# Shaping a minibinder for U6 snRNA phosphodiesterase 1

How does a small protein grip a surface that mixes exposed backbone, hydrophobic patches and charged loops? Covering a hydrophobic patch is usually favorable, but every polar group buried along the way needs a partner to replace the water it loses. This site on U6 snRNA phosphodiesterase 1, from an amniote, poses that problem for a 79-residue minibinder.

The target sequence, which may be one domain of the protein: MREDFLDLLDMLLAHAQTYVPRLVQMEAFHVSLSQSVVLRHHWIVPFVQALKDRLASFQRFFFTANRVKIYTNQEKTRTFVGLEVTSGHPQFLDLVLEVDRVMEEFDLTTFYQDPSFHVSLAWCVGDARLQLEGRCLRELQNIVDEFEDPEMVLRAHAEQVRCKSGNKFFSMPLK

The starting binder: MKKISDEDVDFEPFQKQPSLIQFLAFLRDQGFSNEEIYEIALEEFPEIIKELLEKHSREEIILVISHLFPVKFNPIEPQ

Structure prediction before any mutation:
């Protein structure tokens, strides 16, 4: 984890907590490429191999996620503070199409039609959108925009896709 | 108690509940145990869980939670 990203995260979390004190940091930072599914144990290795084979020729790319957005789950029982991808969206769409082809081969649910690619930073119980949108959101965006070298902190290189099953991680490198 | 095989459990009723599946996966990513996830899900999605309990045991539902599988990219990892 980069120290300057953690500094930005600490600043964003501390500020958002003045509006919603129950916000907590996410345990991990990722961009989702699929809906979560349930997969039988004997399908894991074939599924991962199919992903590796398809993604091996997918060109690596750079992306930036610097737009602060507030998200909820469908039931509005959890609220998330995240960074939306602002550069690299077409490459993420192409990546999801490749992932979706594997999902279809295994008769699994494909991703959302108009996805918002983002990295969740923090979350809380309940619907906190009224507290977080508007003034808080503008202030969080100012923190991101004024942070030292924001493109160096918020720009990342997409080099691999990872899956997690229980305690096991699988890595599928891009080209 | 004898260990339940995933081949003995019908996954289809769970696959038809995408909002539930996303919620369960989120909780697992935050470090909740499968048993904790089940109890939270019963509180948050009581109608769905009670319907699943008509055809499945608690242990079968917890087994399905252990088979959650997301595909993700981790952009924060150092180069």
């Amino acid at each position: 984890m980069r120290e300057d990203f953690l500094d930005l995260l600490d600043m964003l979390l501390a500020h958002a907590q003045t509006y919603v004190p129950r916000l907590v940091q996410m345990e991990a930072f990722h961009v989702s490429l699929s809906q979560s599914v349930v997969l039988r144990h004997h399908w894991i290795v074939p599924f991962v191999q199919a992903l590796k084979d398809r993604l091996a020729s997918f060109q690596r790319f750079f992306f930036t996620a610097n737009r602060v957005k507030i998200y909820t789950n469908q039931e509005k029982t959890r609220t998330f503070v995240g960074l939306e991808v602002t550069s690299g969206h077409p490459q993420f769409l192409d990546l999801v199409l490749e992932v979706d082809r594997v999902m279809e081969e295994f008769d699994l649910t494909t991703f959302y039609q108009d996805p918002s690619f983002h990295v969740s930073l923090a979350w809380c119980v309940g619907d906190a959108r009224l507290q977080l949108e508007g003034r808080c959101l503008r202030e969080l965006q100012n923190i991101v925009d004024e942070f030292e070298d924001p493109e160096m902190v918020l720009r990342a290189h997409a080099e691999q896709v990872r899956c997690k099953s229980g305690n096991k991680f699988f890595s599928m490198p891009l080209k | 108690m004898k260990k339940i095989s995933d081949e003995d459990v019908d996954f289809e009723p769970f696959q038809k509940q995408p909002s539930l599946i996303q919620f369960l996966a989120f909780l697992r990513d935050q470090g909740f145990s499968n048993e904790e996830i089940y109890e939270i899900a019963l509180e948050e999605f009581p109608e769905i869980i009670k319907e699943l309990l008509e055809k499945h045991s608690r242990e079968e539902i917890i087994l399905v939670i252990s088979h959650l599988f997301p595909v993700k990219f981790n952009p924060i990892e150092p180069q």

All structures and effects on binding here are computed, so take them as plausible estimates from a model and not as measurements. Each design makes one change to the baseline, the best design so far, and that change is carried forward only if it yields a new baseline.

## 1. I76Y

What happens when I76Y puts an aromatic ring in the binder's C-terminal loop? Predicted binding is essentially unchanged, and the starting design remains the baseline. Isoleucine lies against target M1, F5 and F29. Tyrosine keeps F5, trades the others for target V119 and L154, and hydrogen bonds to the L154 backbone, while binder F73 leaves target F92. The gains and losses appear to cancel.

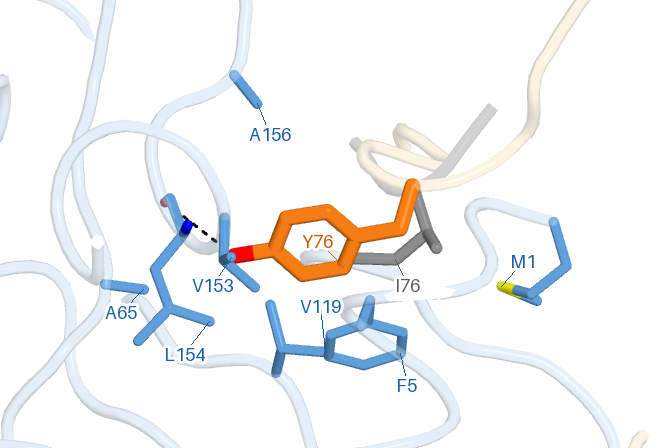
I76Y, with the old side chain in gray, the new one in orange, and target residues including M1, F5, V119 and L154 in blue. In every panel, a dashed line is a polar contact in that particular model; the text goes by what most predictions agree on, which may be fewer bonds.

## 2. F26M

How does F26M, in helix 2, affect the design? It is far inferior by the score. The phenylalanine ring nestles among target M26, F80 and W123, whereas methionine reaches only F80. Binder L68 and F69 also lose some packing, although binder S66 gains a backbone hydrogen bond with target G166. A thin, flexible chain probably cannot cover this patch as a broad ring does.

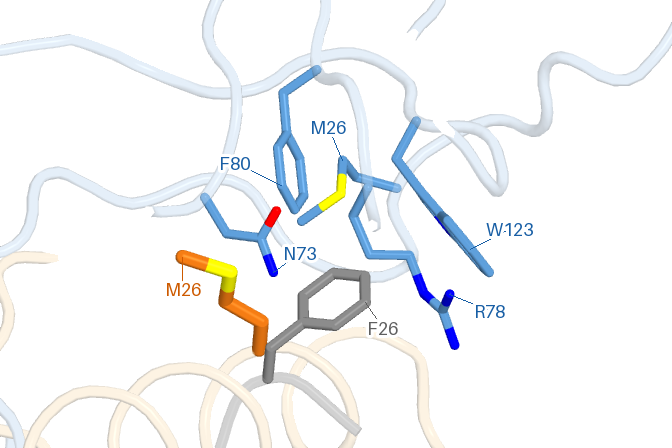
F26M beside target M26, F80 and W123.

## 3. F23Y

What does an added hydroxyl do in F23Y, also in helix 2? Predicted binding is greatly reduced. Phenylalanine rests against target R78, but the tyrosine design cannot be placed on the target with confidence. The hydroxyl may lack room or a partner, though there are no reliable new contacts to confirm this.

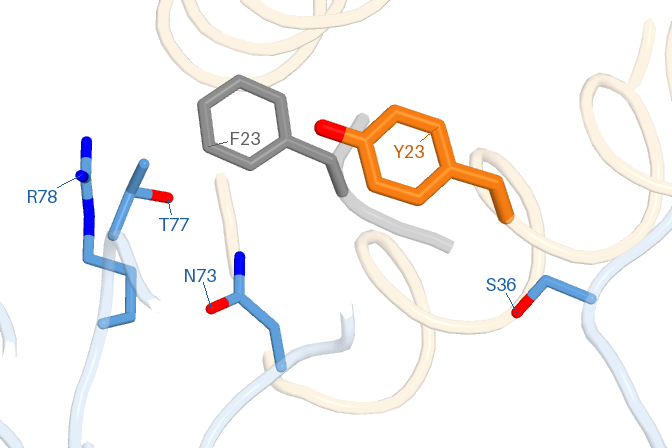
F23Y laid onto the earlier design's pose, with target S36, N73, T77 and R78.

## 4. K72T

What if K72T places threonine in the binder's strand? The design is superior by the score and becomes the baseline. Both residues touch target H30 and pair with the backbone of target R162, and binder S19 loses its hydrogen bond to target Q74, so the contacts do not explain the gain. Threonine's preference for strands may help, as may the removal of a positive charge near R162.

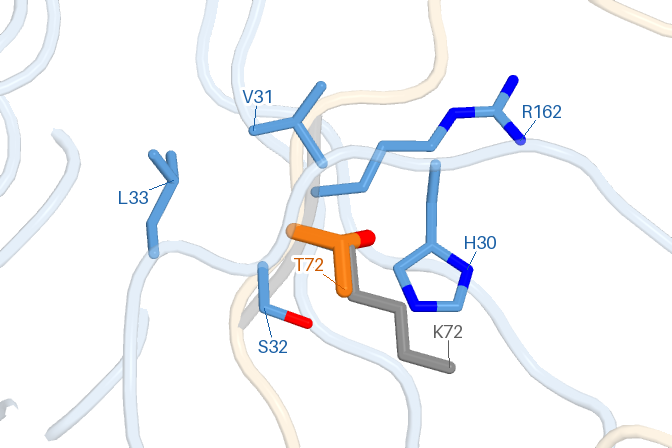
K72T with target H30, V31, S32, L33 and R162.

## 5. Q15N

How does Q15N, which shortens an amide side chain in helix 1, fare? Predicted binding is improved, and the baseline now carries Q15N/K72T. Asparagine preserves glutamine's hydrogen bond to the backbone of target V38, while its packing shifts from V38 to V37. Binder F11 gains contact with target L39, and binder S19 recovers its bond to target Q74. The shorter amide may let this region sit more snugly.

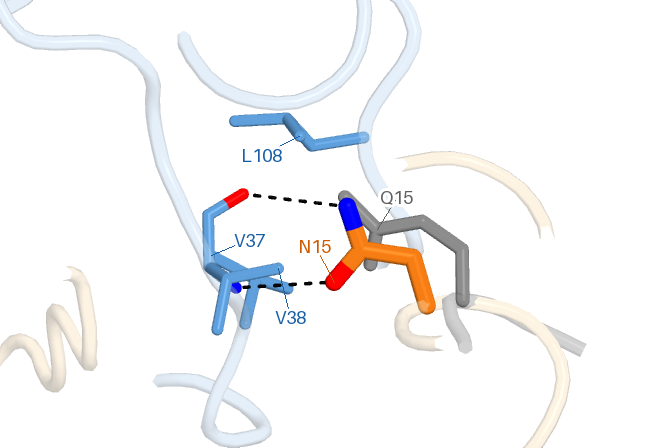
Q15N near target V37, V38 and L108.

## 6. E7L

What follows when E7L swaps a charge for a hydrocarbon in the N-terminal loop? By the score, the result is far inferior. Glutamate only grazes target R40 and H42, and leucine finds no lasting contact, so direct contacts say little about a loss this large. Longer-range attraction to R40 could matter, or leucine could disturb the loop.

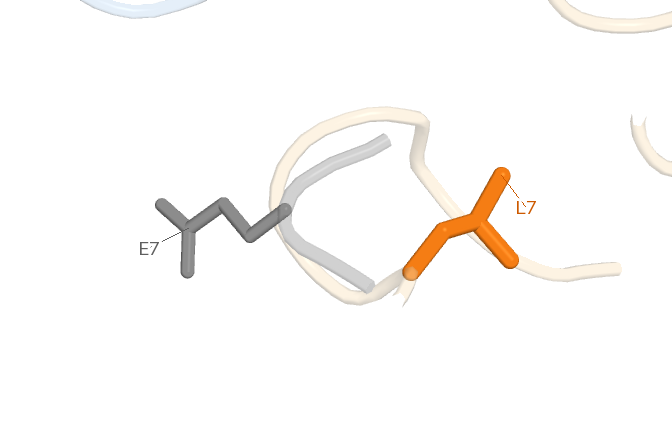
E7L with the old binder laid onto the new pose and no target residue close enough to draw.

## 7. P75Y

How does the C-terminal loop respond to P75Y? Predicted binding is reduced. Proline sits against target H30 and F63, and tyrosine gives up both for target F29. The compact proline ring probably fits this spot better, and its restricted backbone may help hold the loop in shape.

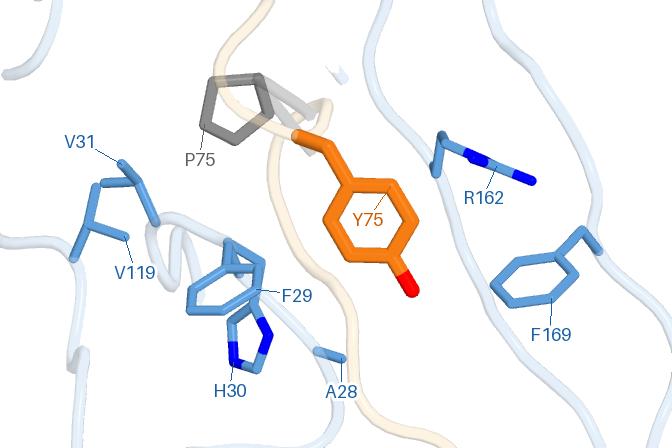
P75Y among target residues including F29, H30 and V31.

## 8. F11Q

What is the effect of F11Q, which makes a loop residue polar? This design is far inferior by the score. Phenylalanine spreads across target V38, L39 and R40, while the glutamine design has no dependable predicted placement. A ring can cover hydrophobic residues and the carbon stem of an arginine alike, and an amide is presumably a poor substitute.

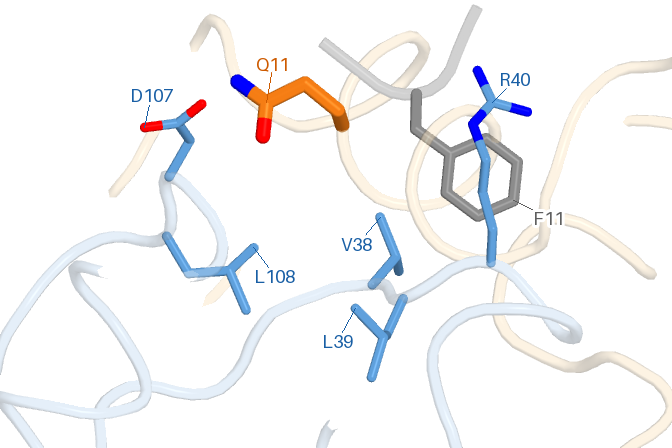
F11Q laid onto the earlier design's pose, near target V38, L39 and R40.

## 9. L68W

What comes of enlarging the loop residue just before the strand with L68W? Predicted binding is sharply reduced. Leucine leans on target V38, but with tryptophan the arrangement of the complex becomes uncertain. The double ring may be too bulky for the approach to the strand, or it may disrupt the binder's own packing.

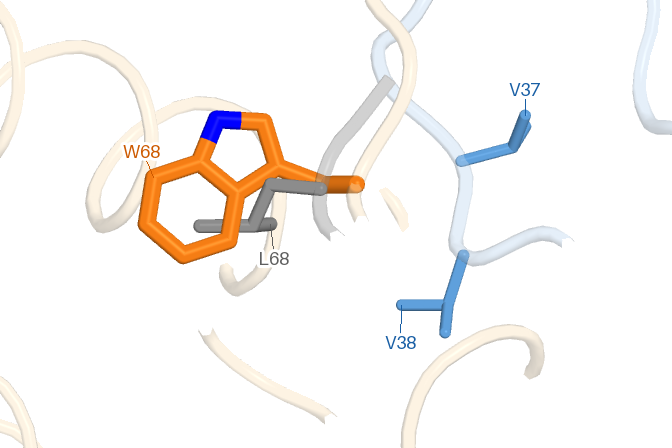
L68W beside target V37 and V38.

## 10. F69I

And what of F69I, at the start of the strand? Predicted binding stays about the same, so the baseline keeps phenylalanine. Isoleucine retains the backbone pairing with target V37 and the contacts with F47 and S165, but loses L39, I44, C163 and K164. Binder N15 picks up a hydrogen bond to target T109. Backbone pairing and a hydrophobic contact with F47 may supply most of what this position needs.

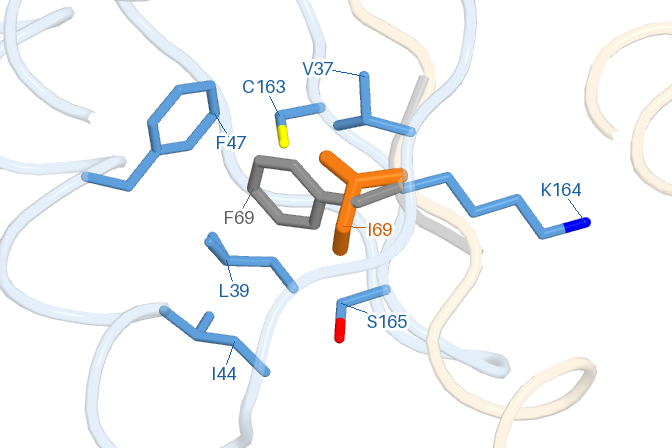
F69I with target residues including V37, L39, I44, F47 and S165.

## 11. N15E

What happens when N15E brings an acid into helix 1? The design is inferior by the score. Asparagine touches target V37 and bonds to the V38 backbone, whereas glutamate merely brushes V38. Binder F11 and L68 lose packing too. Both glutamine and asparagine can donate a hydrogen bond from their side chains and charged glutamate cannot, which suggests that this position needs a donor.

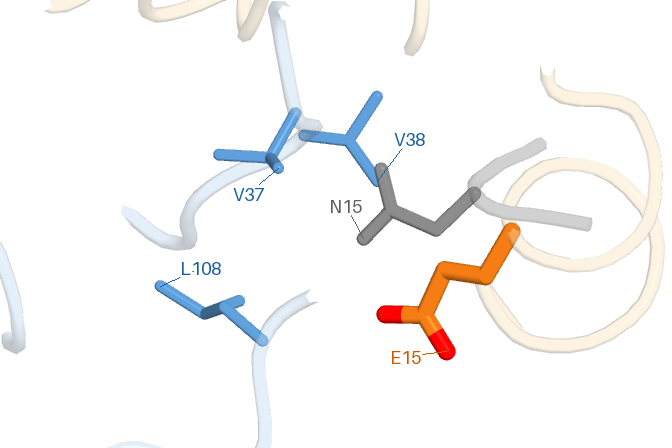
N15E near target V37, V38 and L108.

## 12. F45R

How does F45R, in the loop after helix 3, turn out? Predicted binding is reduced. Arginine keeps phenylalanine's contact with target E75 and adds a salt bridge to it, and binder D29 forms another with target K164. However, binder S19, F23 and Q30 lose contacts with target Q74, R78 and M26, respectively. Salt bridges must compete with water, and these may not repay the disturbance around helix 2.

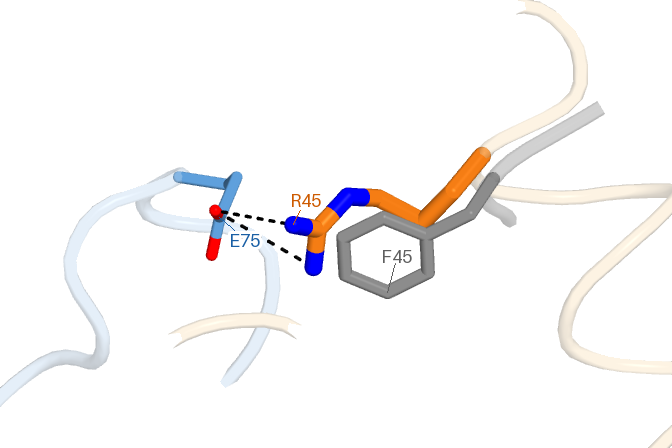
F45R next to target E75.

## 13. P70S

What does P70S do within the strand? The design is far superior by the score, making Q15N/P70S/K72T the baseline. Proline only skims the target, while serine hydrogen bonds to target S36 and pairs its backbone with that of K164. Binder R28 also engages target K164 and G166, although binder N15, F69 and V71 shed some packing. Proline has no backbone NH to donate, so replacing it probably lets the strand pair more completely.

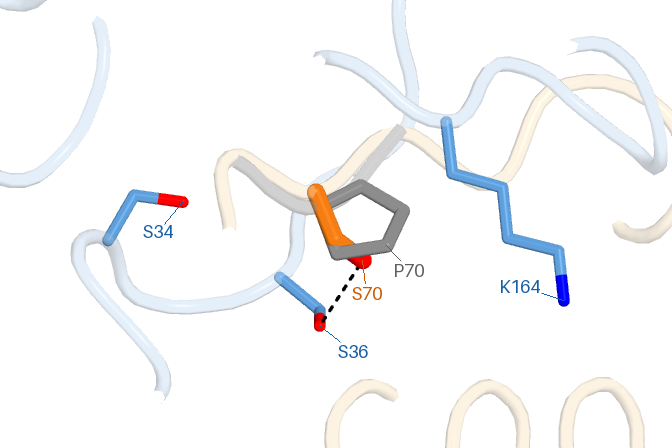
P70S with target S34, S36 and K164.

## 14. F11D

What if F11D puts a negative charge in the N-terminal loop? Predicted binding is greatly reduced. The ring that covers target V38, L39 and R40 is gone, and no trustworthy placement emerges. Any attraction between aspartate and R40 seems insufficient. Taken with F11Q, this points to a need for hydrophobic surface here.

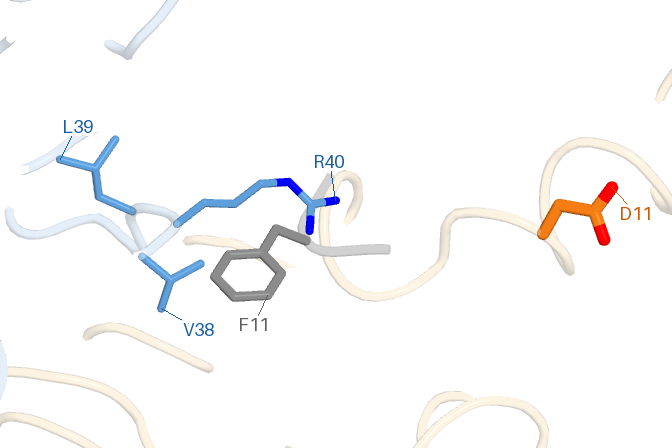
F11D laid onto the earlier design's pose, with target V38, L39 and R40.

## 15. S70D

How does the strand take S70D? The score is about level, and serine stays. Aspartate keeps both the hydrogen bond to target S36 and the backbone pairing with K164, and adds packing against S36. That two different side chains perform alike supports the idea that the earlier gain comes from what they share: a backbone NH and a small polar group.

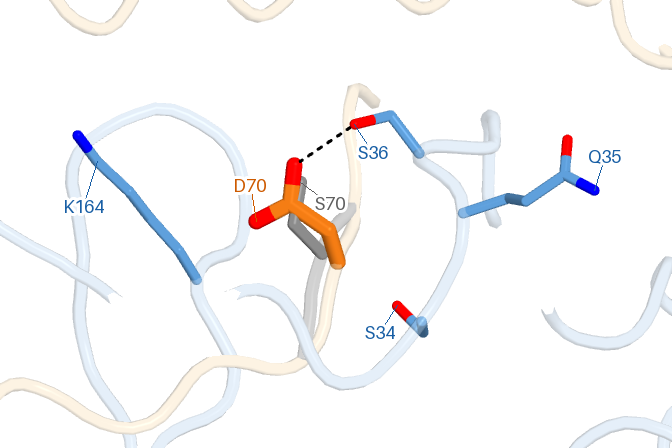
S70D with target S34, Q35, S36 and K164.

## 16. E77M

What results from E77M, near the C-terminus? Predicted binding is effectively unchanged, and so is the baseline. Glutamate by now has only glancing contact with target Q160 and R162, and methionine just skims Q160. Binder P75 gains packing against target V31, F63 and V119 without a clear benefit. Position 77 appears peripheral.

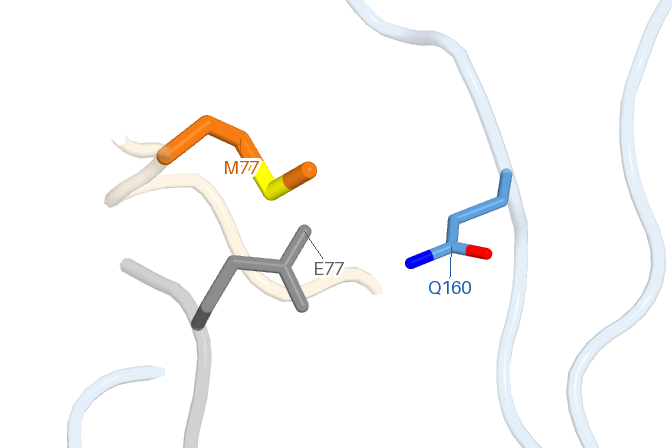
E77M near target Q160, with the old binder laid onto the new pose.

## 17. V71I

What does an extra carbon do to the strand in V71I? The design is roughly equal by the score, so valine remains. Isoleucine preserves the backbone bonds with target L33 and S34 and the packing against S34, F47 and V99, and it also reaches L51. The pocket seems to accept either branched side chain without rewarding the larger one.

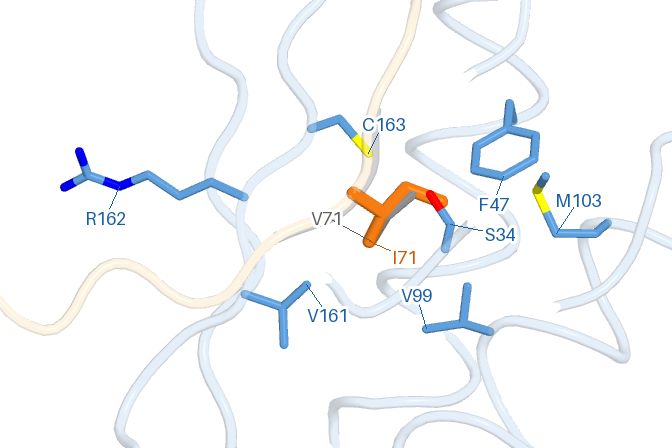
V71I among target residues including S34, F47 and V99.

## 18. Q22N

How does a shorter amide fare in helix 2, with Q22N? Predicted binding holds steady, and the change is not kept. Glutamine lies against target Q35 and S36 and bonds to both the backbone and side chain of S36. Asparagine keeps the backbone bond and exchanges the rest for hydrogen bonds to target Q35 and Y112, apparently an even trade.

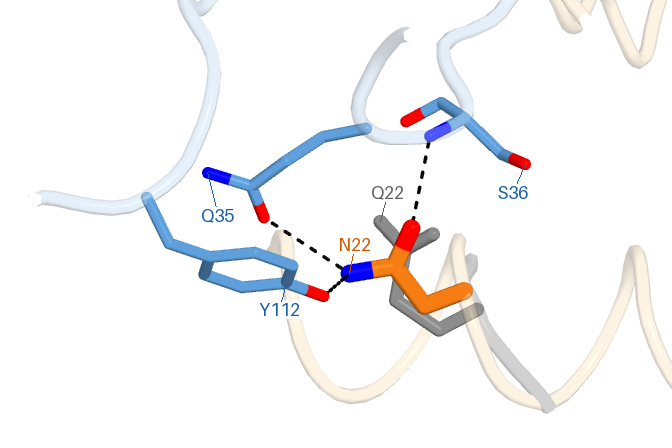
Q22N with target Q35, S36 and Y112.

## The resulting design

The best design carries Q15N/P70S/K72T. It is far superior to the start by the score, and its interface is predicted with confidence.

Its sequence: MKKISDEDVDFEPFNKQPSLIQFLAFLRDQGFSNEEIYEIALEEFPEIIKELLEKHSREEIILVISHLFSVTFNPIEPQ

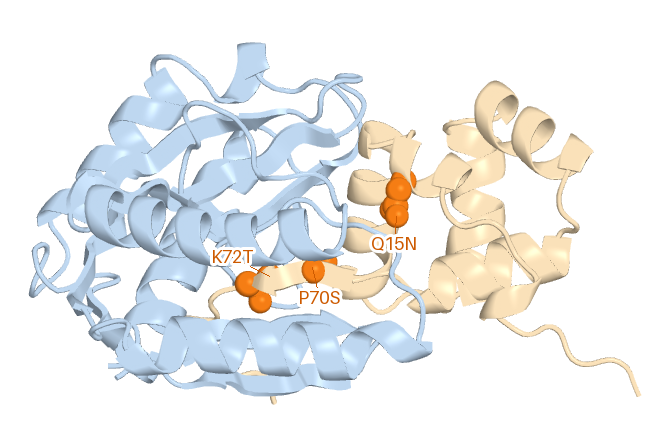
The whole final complex, with the target in pale blue, the binder in pale orange, and side chains that differ from the start as orange spheres.

## What does this target want from a binder?

The predictions favor an extended segment at binder positions 69 to 73 that pairs with target backbone on both sides, along V31 to V37 and at R162 and K164. Serine or aspartate suits position 70 much better than proline, and threonine is preferred to lysine at 72. The hydrophobic residues facing target F47 have some latitude: phenylalanine or isoleucine at 69, and valine or isoleucine at 71.

Elsewhere, they favor phenylalanine at binder position 11 over target V38 to R40, at 23 against target R78, and at 26 against target M26, F80 and W123. A short, neutral amide at binder position 15 best serves the backbone of target V38. Binder E7, F45, L68 and P75 each outperform the one replacement tried, while positions 22, 76 and 77 tolerate theirs.

The predictions disfavor polar residues at 11, tyrosine at 23 or 75, methionine at 26, tryptophan at 68 and leucine at 7. Added charge at 15 or 45 also reduces predicted binding, at 45 despite a new salt bridge, so judge each new contact together with what shifts around it.